Changing a nanobody against acetaldehyde dehydrogenase

The target is a protein from Pseudomonadota annotated as acetaldehyde dehydrogenase, and the sequence used here may be just one domain of it. The binding site spans helices and nearby strand and loop residues, with charged side chains lying between mostly hydrophobic patches.

Target sequence: MPDRVVFTPSALALTRRLRETFGPLIFHLSGGCCEGSAPMCFRQSDFRVGAQDVRLGMIEGCPFYVGPAQFNYWACCQLTVDVTTDGGDSFSLEAAEGVRFIVRSRLFTDEEVAELEAAGPPPAGPIGPRPTAV

Starting nanobody (VHH) sequence: QVQLVESGGGLVQAGGSLRLSCAASGFTSNIGRIHWYRQAPGKEREWVAAIVRRSGETHYADSVKGRFTISRDNAKNTVYLQMNSLKPEDTAVYYCNVLKLEDDGVLTDYWGQGTQVTVSA

This is the structural model for those sequences.
């Protein structure tokens, strides 16, 4: 099954560095619908996940969420998170490093779509207690 | 080229103080934070503190909060770590570090050679 979100080596390195400094992180993409959109990176303790927010994946133990309306735009795409030089003001944790997370996208292939549909929708809302073992 | 040189380490009794310096050169606008790390024998390198170059905002590991203060002198291109109320567990080689996004998109760590801090009981 394909990942809905992947990080480049530089994005992984930046994530590891931020986690060392700030502890557990969370990523949230809540604006923009196009290539070059910027996910926000927060401390988990500083961000409240909405009940409708969709978790696209886990990166280095850090959840990556997208807003529900944004999920409708991105559901057919694999997102690649990369790092670029800071192009403007941002409240994201990486901004003080002089850089910014950005997103690029590609369409899933028909085979990838079939696999994702067979696996069911991604989870929504905050990460709760682990499911009871069955 | 980014270069970092630490100094100010030494031997001190528990409860004492030291001030470390990190002299920096070759910085570009895409280097935002300067970090202190430390490594004790047989342990992994541990993050200690950071300062944002432009704003002066500071961050500390829980193990040093209230005892260590990071500061900067932009005119001298130098970052300081004031270490008070030192404990034997603070014994380590202390390194300064920056993370730079290179022109080819690669994120590179730059490290100094380190300065030894030894705290005797």
């Amino acid at each position: 099954m394909p990942d809905r979100v992947v990080f480049t080596p530089s994005a992984l390195a930046l994530t590891r560095r931020l986690r060392e400094t700030f502890g557990p992180l969370i990523f949230h993409l809540s604006g923009g619908c196009c290539e070059g959109s910027a996910p926000m990176c927060f401390r988990q303790s500083d961000f409240r996940v909405g009940a409708q927010d969709v978790r696209l994946g886990m990166i280095e133990g850090c959840p990556f969420y997208v807003g529900p309306a944004q999920f409708n735009y991105w559901a057919c795409c694999q997102l690649t998170v990369d790092v670029t030089t800071d192009g403007g003001d941002s409240f994201s944790l990486e901004a003080a490093e002089g850089v910014r997370f950005i997103v690029r996208s590609r369409l899933f292939t028909d085979e990838e779509v079939a696999e994702l549909e067979a696996a069911g929708p991604p989870p929504a809302g905050p990460i709760g207690p682990r499911p009871t073992a069955v | 080229q980014v270069q970092l040189v630490e100094s100010g380490g030494g031997l001190v009794q528990a409860g004492g103080s030291l001030r470390l310096s990190c002299a920096a050169s070759g910085f570009t606008s895409n280097i935002g934070r300067i970090h202190w790390y430390r490594q004790a024998p047989g342990k992994e390198r541990e993050w200690v503190a950071a300062i944002v170059r432009r704003s002066g905002e500071t961050h500390y590991a829980d193990s040093v909060k209230g005892r260590f203060t990071i500061s900067r002198d932009n005119a001298k291109n130098t970052v300081y770590l004031q270490m008070n109320s030192l404990k034997p567990e603070d014994t380590a080689v202390y390194y300064c570090n920056v993370l730079k996004l290179e022109d080819d998109g690669v994120l590179t760590d730059y490290w100094g050679q380190g300065t030894q801090v030894t705290v005797s009981a």

Residues are numbered sequentially along each chain, not by an antibody scheme. Both the structures and the changes in binding come from a computational model, and neither is measured.

In the starting design, target R17 forms hydrogen bonds with binder Y37 and N97 and a salt bridge with binder D109, while binder L99 rests against it. Target E97 bonds to binder G32, R33 and H35 in CDR1. Binder W47, V52 and H59 cover the area around target T21, F22 and A96. In CDR3, binder L101 lies on the patch around target V83, and binder L107 lies along the helix carrying target A13 and L14.

The first mutant pairs the binder changes G32N and V52I, which are expected to weaken the complex greatly. Binder G32 had a backbone hydrogen bond to target E97, and V52 in CDR2 sat against target A96. Both replacements are larger and may crowd a close fit, but the model cannot place the mutant reliably enough to show this.

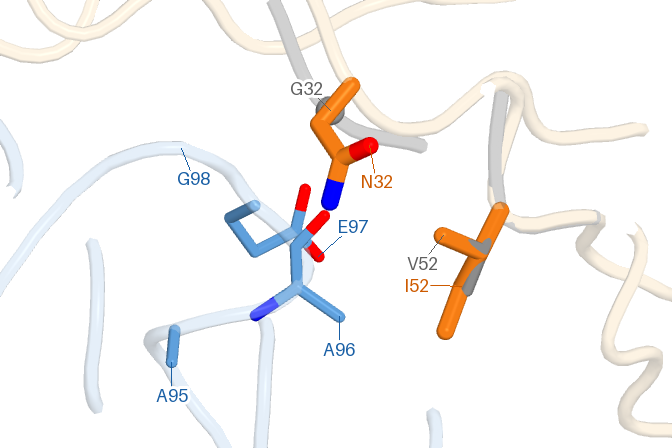
G32N and V52I laid onto the earlier design's pose, with old side chains in gray, new ones in orange, and target A95, A96, E97 and G98 in blue. In every panel, a dashed line is a polar contact in that particular model; the discussion ignores those that don't recur across predictions.

The bottom line on L99Q with V106H is much poorer predicted binding. Binder L99 leaned on target R17, whereas V106 only grazed target S10. No trustworthy pose emerges. An arginine offers nonpolar surface along its stem, which leucine may cover better than glutamine does.

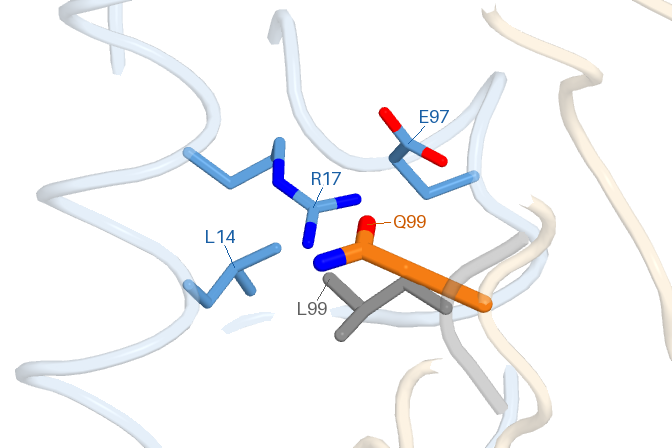
L99Q laid onto the earlier design's pose, with target L14, R17 and E97.

N30H with L101Y is expected to weaken binding. Binder N30 was at the fringe of target E97 and G98, but L101 was seated against target V83, T84, T85 and V99. A rigid tyrosine ring may fit that patch less well than a branched leucine, although the mutant's placement is uncertain.

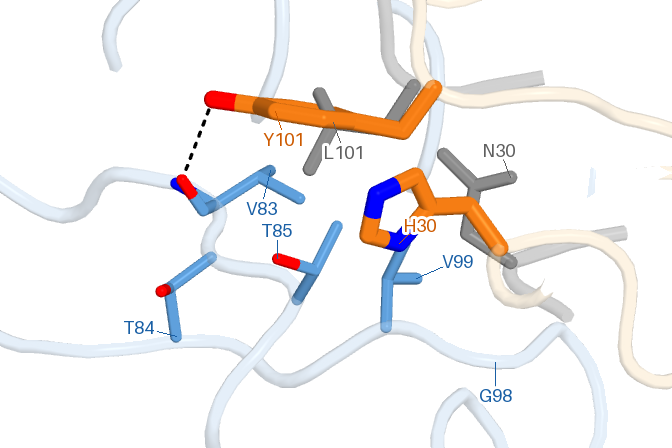
L101Y and N30H, with target V83, T84, T85, G98 and V99.

Note that G32P with L99T is expected to leave the complex far weaker. Proline restricts the backbone and has no amide hydrogen, which could disturb the bond between binder G32 and target E97. Threonine has less reach than leucine toward target R17. Without a dependable pose, both explanations remain guesses.

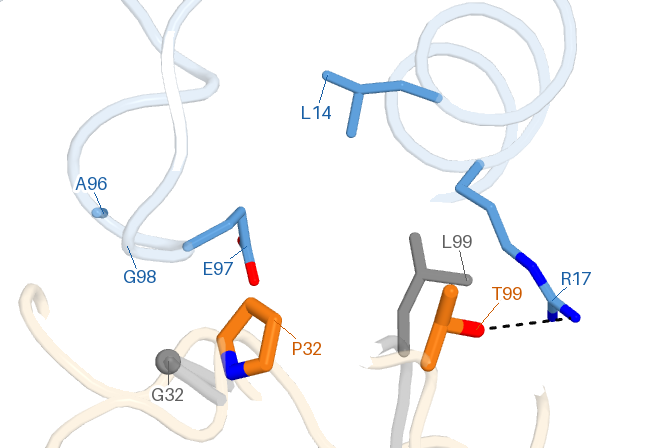
G32P and L99T, with target L14, R17, A96, E97 and G98.

For I31T with K100R, the bottom line is improved predicted binding, making this the best design so far. Binder I31 only brushed target E97, and T31 has no lasting contact, nor does either residue at position 100. Nearby, however, the backbones of binder G32 and R33 gain hydrogen bonds to the backbone of target A96. The benefit may be indirect, through the way CDR1 settles, and cannot be assigned to either change. Both carry forward.

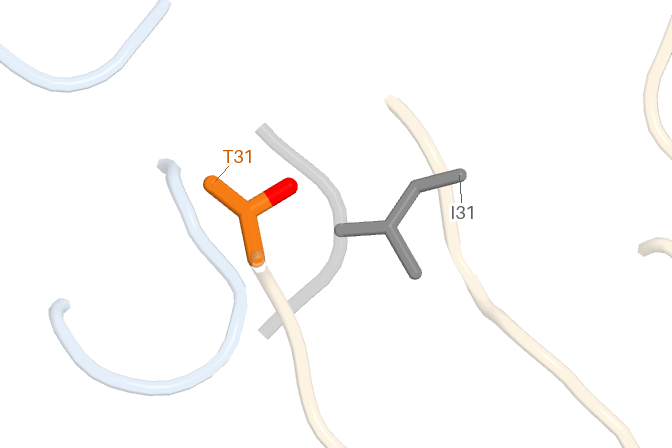
I31T, with the old binder laid onto the new pose and no target residue close enough to draw.

L101F with D109S is expected to weaken binding sharply. Serine cannot keep the salt bridge from binder D109 to target R17, and phenylalanine replaces the leucine on the patch around target V83. Either could be costly, and the model finds no convincing arrangement for the pair.

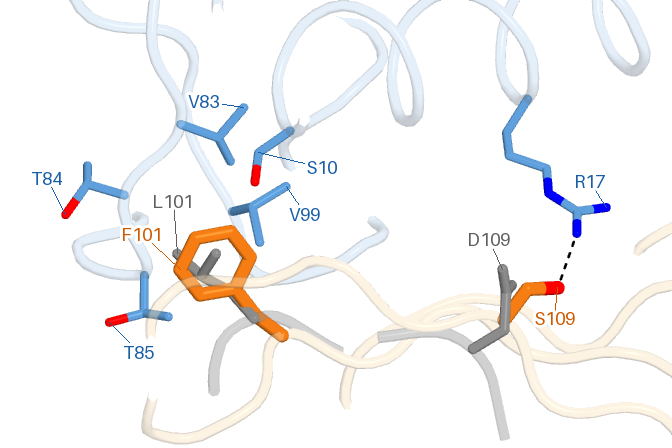
L101F and D109S, with target S10, R17, V83, T84, T85 and V99.

Next, R33A with H59W is expected to strengthen the complex. Binder R33 had touched target F22, A96 and E97, with a salt bridge to E97 and a hydrogen bond to the backbone of target L93. A33 retains only the backbone bond to target A96. In CDR2, H59 lay against target T21 and F22, while W59 lies against target F22 and R43. Tryptophan's broad ring suits both aromatic and arginine neighbors, which may outweigh the lost contacts. This becomes the best design so far, and both changes are kept.

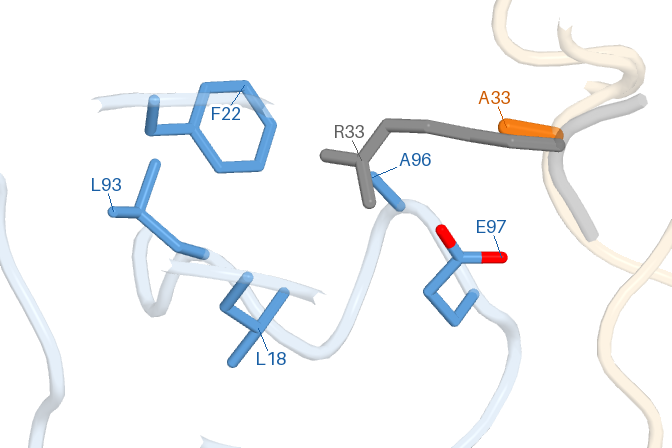
R33A, with target L18, F22, L93, A96 and E97.

The verdict on W59H with L101F is much poorer predicted binding. Back as histidine, binder position 59 keeps target F22 but loses R43. Binder F101 keeps target V83 and T85 but loses T84 and V99. Thinner packing on both patches plausibly explains the drop.

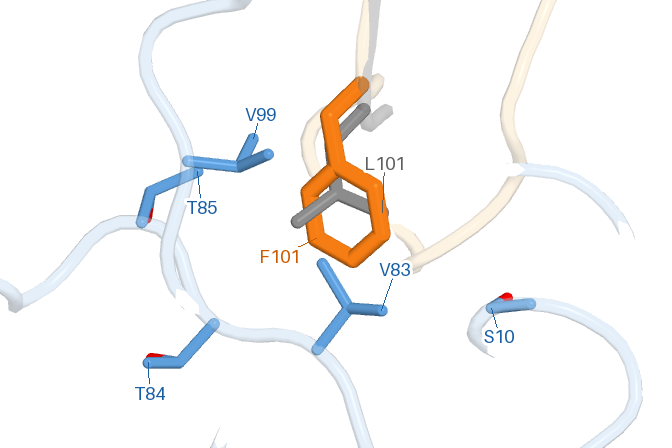
L101F, with target S10, V83, T84, T85 and V99.

L101Y with L107S is expected to weaken binding. The pose shifts, and binder Y101 trades target T84 and T85 for L14 and a hydrogen bond to E97. Binder S107 stays by target S10, bonding through backbone, but gives up the leucine's contacts with target A13 and L14. Binder T31, A33 and W59 find new packing, while A33 loses its bond to target A96. The new contacts apparently do not repay what the leucines supplied.

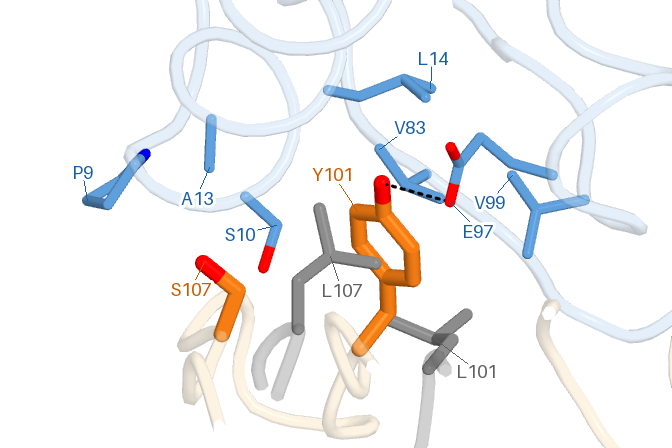
L101Y and L107S, with target S10, A13, L14, V83, E97 and V99.

Note that A33M with S55N is expected to strengthen the complex greatly. Where binder A33 offered just a backbone bond to target A96, M33 nestles against target F22, A96 and E97 and has a backbone hydrogen bond to E97. Flexible and nonpolar, methionine can fill this space without burying a charge. Binder position 55 has no steady contact before or after, so M33 is the likelier cause, though it is not tested alone. Both changes join the best design so far.

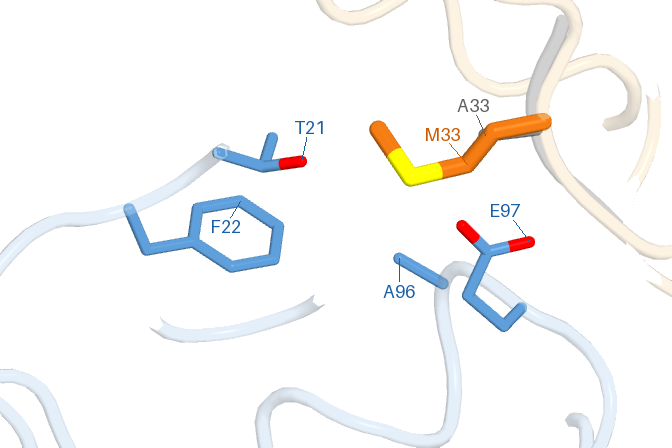
A33M, with target T21, F22, A96 and E97.

The bottom line on L99D with L107M is far poorer predicted binding. An aspartate beside target R17 might seem attractive, but binder D99 only touches it, as leucine did, and forms no salt bridge. Binder M107 gains a backbone bond to target S10 yet loses A13 and L14. Although binder H35 now reaches target R17, stripping water from a carboxylate and uncovering the helix probably cost more.

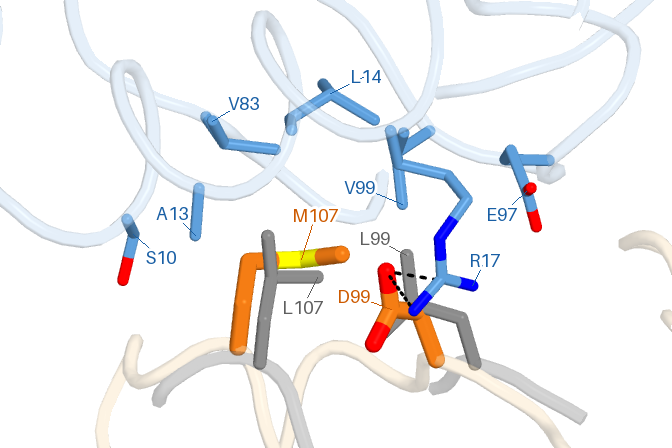
L107M and L99D, with target S10, A13, L14, R17 and E97.

G32L with M33N is expected to weaken binding severely. By now binder G32 only skims target A96, E97 and G98, but its small size may still matter to the loop. Asparagine is shorter and more polar than the methionine that reached target F22. The mutant has no reliable pose against which to check these ideas.

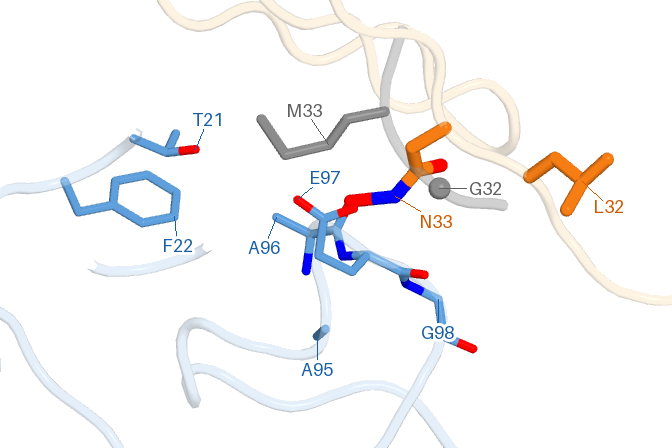
M33N and G32L, with target F22, A95, A96, E97 and G98.

Together, L99K and L101W are expected to make the complex much weaker. Binder K99 still touches target R17 but brings a like charge close to it, and the hydrogen bonds from binder Y37 and N97 to that arginine vanish. Binder W101 leaves target T84 and T85 for S10, A13 and L14, while binder L107 loses target S10 and meets R17. A new salt bridge from binder R54 to target D89 seems too little to offset the disruption.

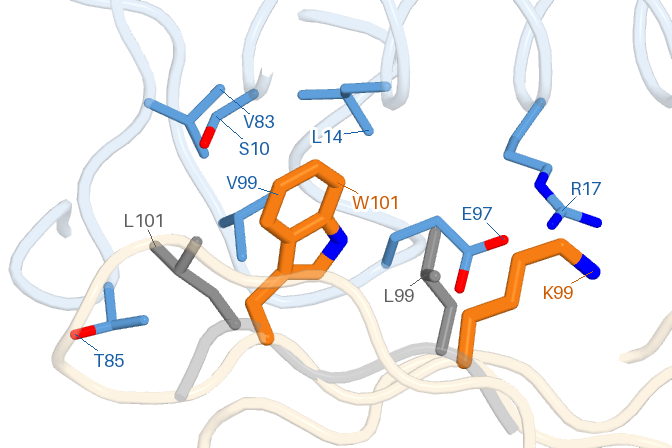
L101W and L99K, with target S10, L14, R17, V83, T85 and V99.

For M33R with L99F, the prediction comes down to much poorer binding. Binder R33 keeps methionine's contacts and regains the salt bridge to target E97 and the bond to the backbone of target L93. Binder F99 spreads from target R17 onto L14 and E97, and binder L107 loses target S10. The contacts mostly grow, so they do not explain the result. Crowding or the cost of burying charge might.

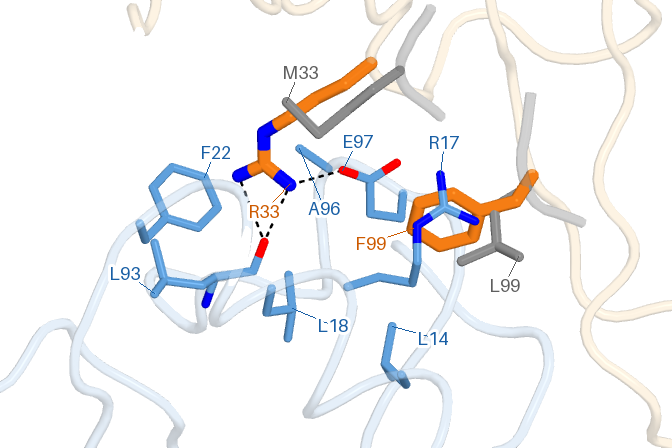
M33R and L99F, with target L14, R17, F22, L93, A96 and E97.

G32E with L99D is expected to weaken binding greatly. Acids replace both the binder glycine near target E97 and the leucine against target R17. Repulsion from target E97 is plausible, but the model settles on no clear pose.

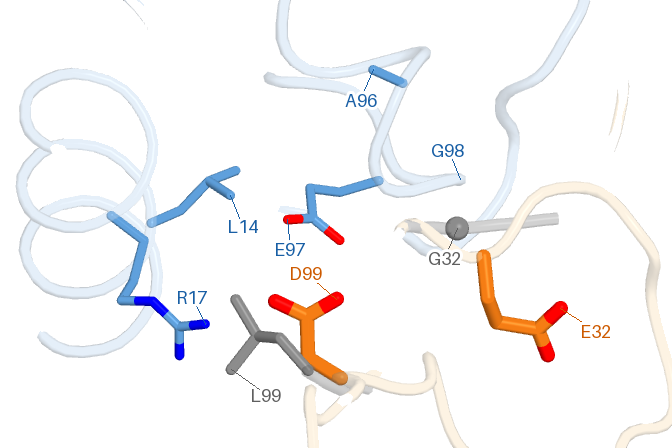
L99D and G32E laid onto the earlier design's pose, with target L14, R17, A96, E97 and G98.

Note that G32R with W59R is expected to leave the complex far weaker. Binder R32 makes fuller contact with target E97 and G98 than glycine did and bonds to the backbone of target A95, but binder M33 loses its hydrogen bond to target E97. Binder R59 keeps target F22 and bonds to the backbone of T21, yet sets a positive charge beside target R43, where tryptophan had packed. That repulsion probably contributes.

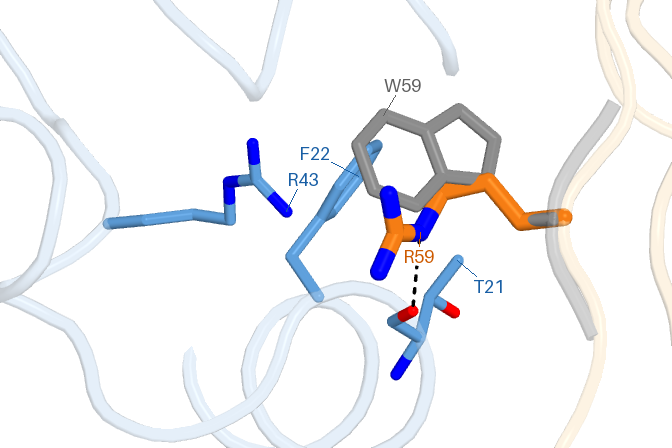
W59R, with target T21, F22 and R43.

The bottom line on L99Q with L101W is much poorer predicted binding. Binder Q99 stays against target R17, but W101 loses target T84 and V99, and binder L107 loses target A13. Binder H35 and W59 pick up target R17 and T21, respectively, which apparently cannot compensate for the looser fit of CDR3.

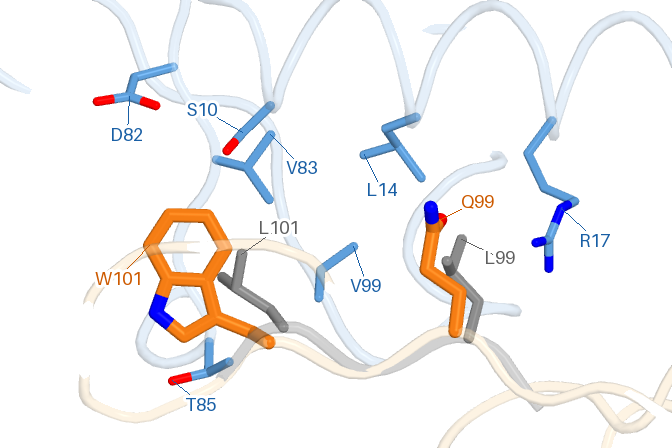
L101W and L99Q, with target L14, R17, V83, T85 and V99.

The best design overall is the one produced by A33M with S55N. It differs from the start by I31T, R33M, S55N, H59W and K100R, is predicted to bind far better, and has a confidently modelled interface.

Final sequence: QVQLVESGGGLVQAGGSLRLSCAASGFTSNTGMIHWYRQAPGKEREWVAAIVRRNGETWYADSVKGRFTISRDNAKNTVYLQMNSLKPEDTAVYYCNVLRLEDDGVLTDYWGQGTQVTVSA

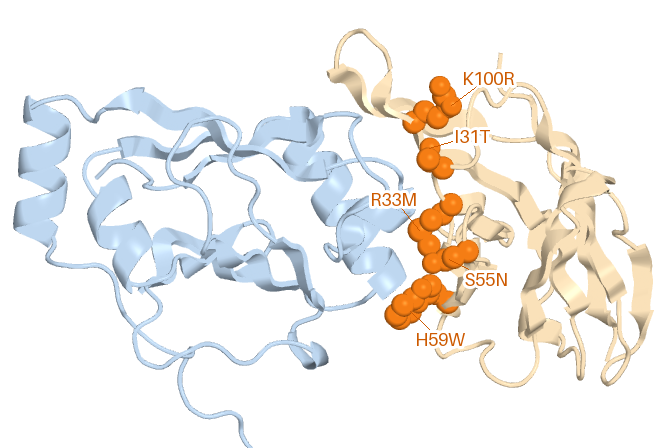
The whole final complex, with the target in pale blue, the binder in pale orange, and side chains that differ from the start as orange spheres.

Against this target, the predictions favor large, uncharged side chains around target F22: methionine at binder position 33, reaching target A96 and E97, and tryptophan at 59, reaching target R43. They favor keeping the polar network, with binder Y37, N97 and D109 around target R17 and binder H35 on target E97, along with the packing of binder W47 and V52. Of these, only D109 and V52 are ever changed, so the case for the rest lies in their contacts. Binder T31, N55 and R100 come along without a steady contact of their own.

The predictions also favor glycine at binder position 32 and leucines at 99, 101 and 107, which cover target R17, the V83 patch and the A13 and L14 stretch of helix. Every mutant replacing one of these fares worse, although each carries a second change that may share the blame. The things to avoid appear to be added bulk at binder position 32, aromatic rings at 101, polar, charged or aromatic residues at 99, and positive charge beside target R17 or R43. In these models, a well-fitted nonpolar side chain tends to serve better than an extra hydrogen bond or salt bridge.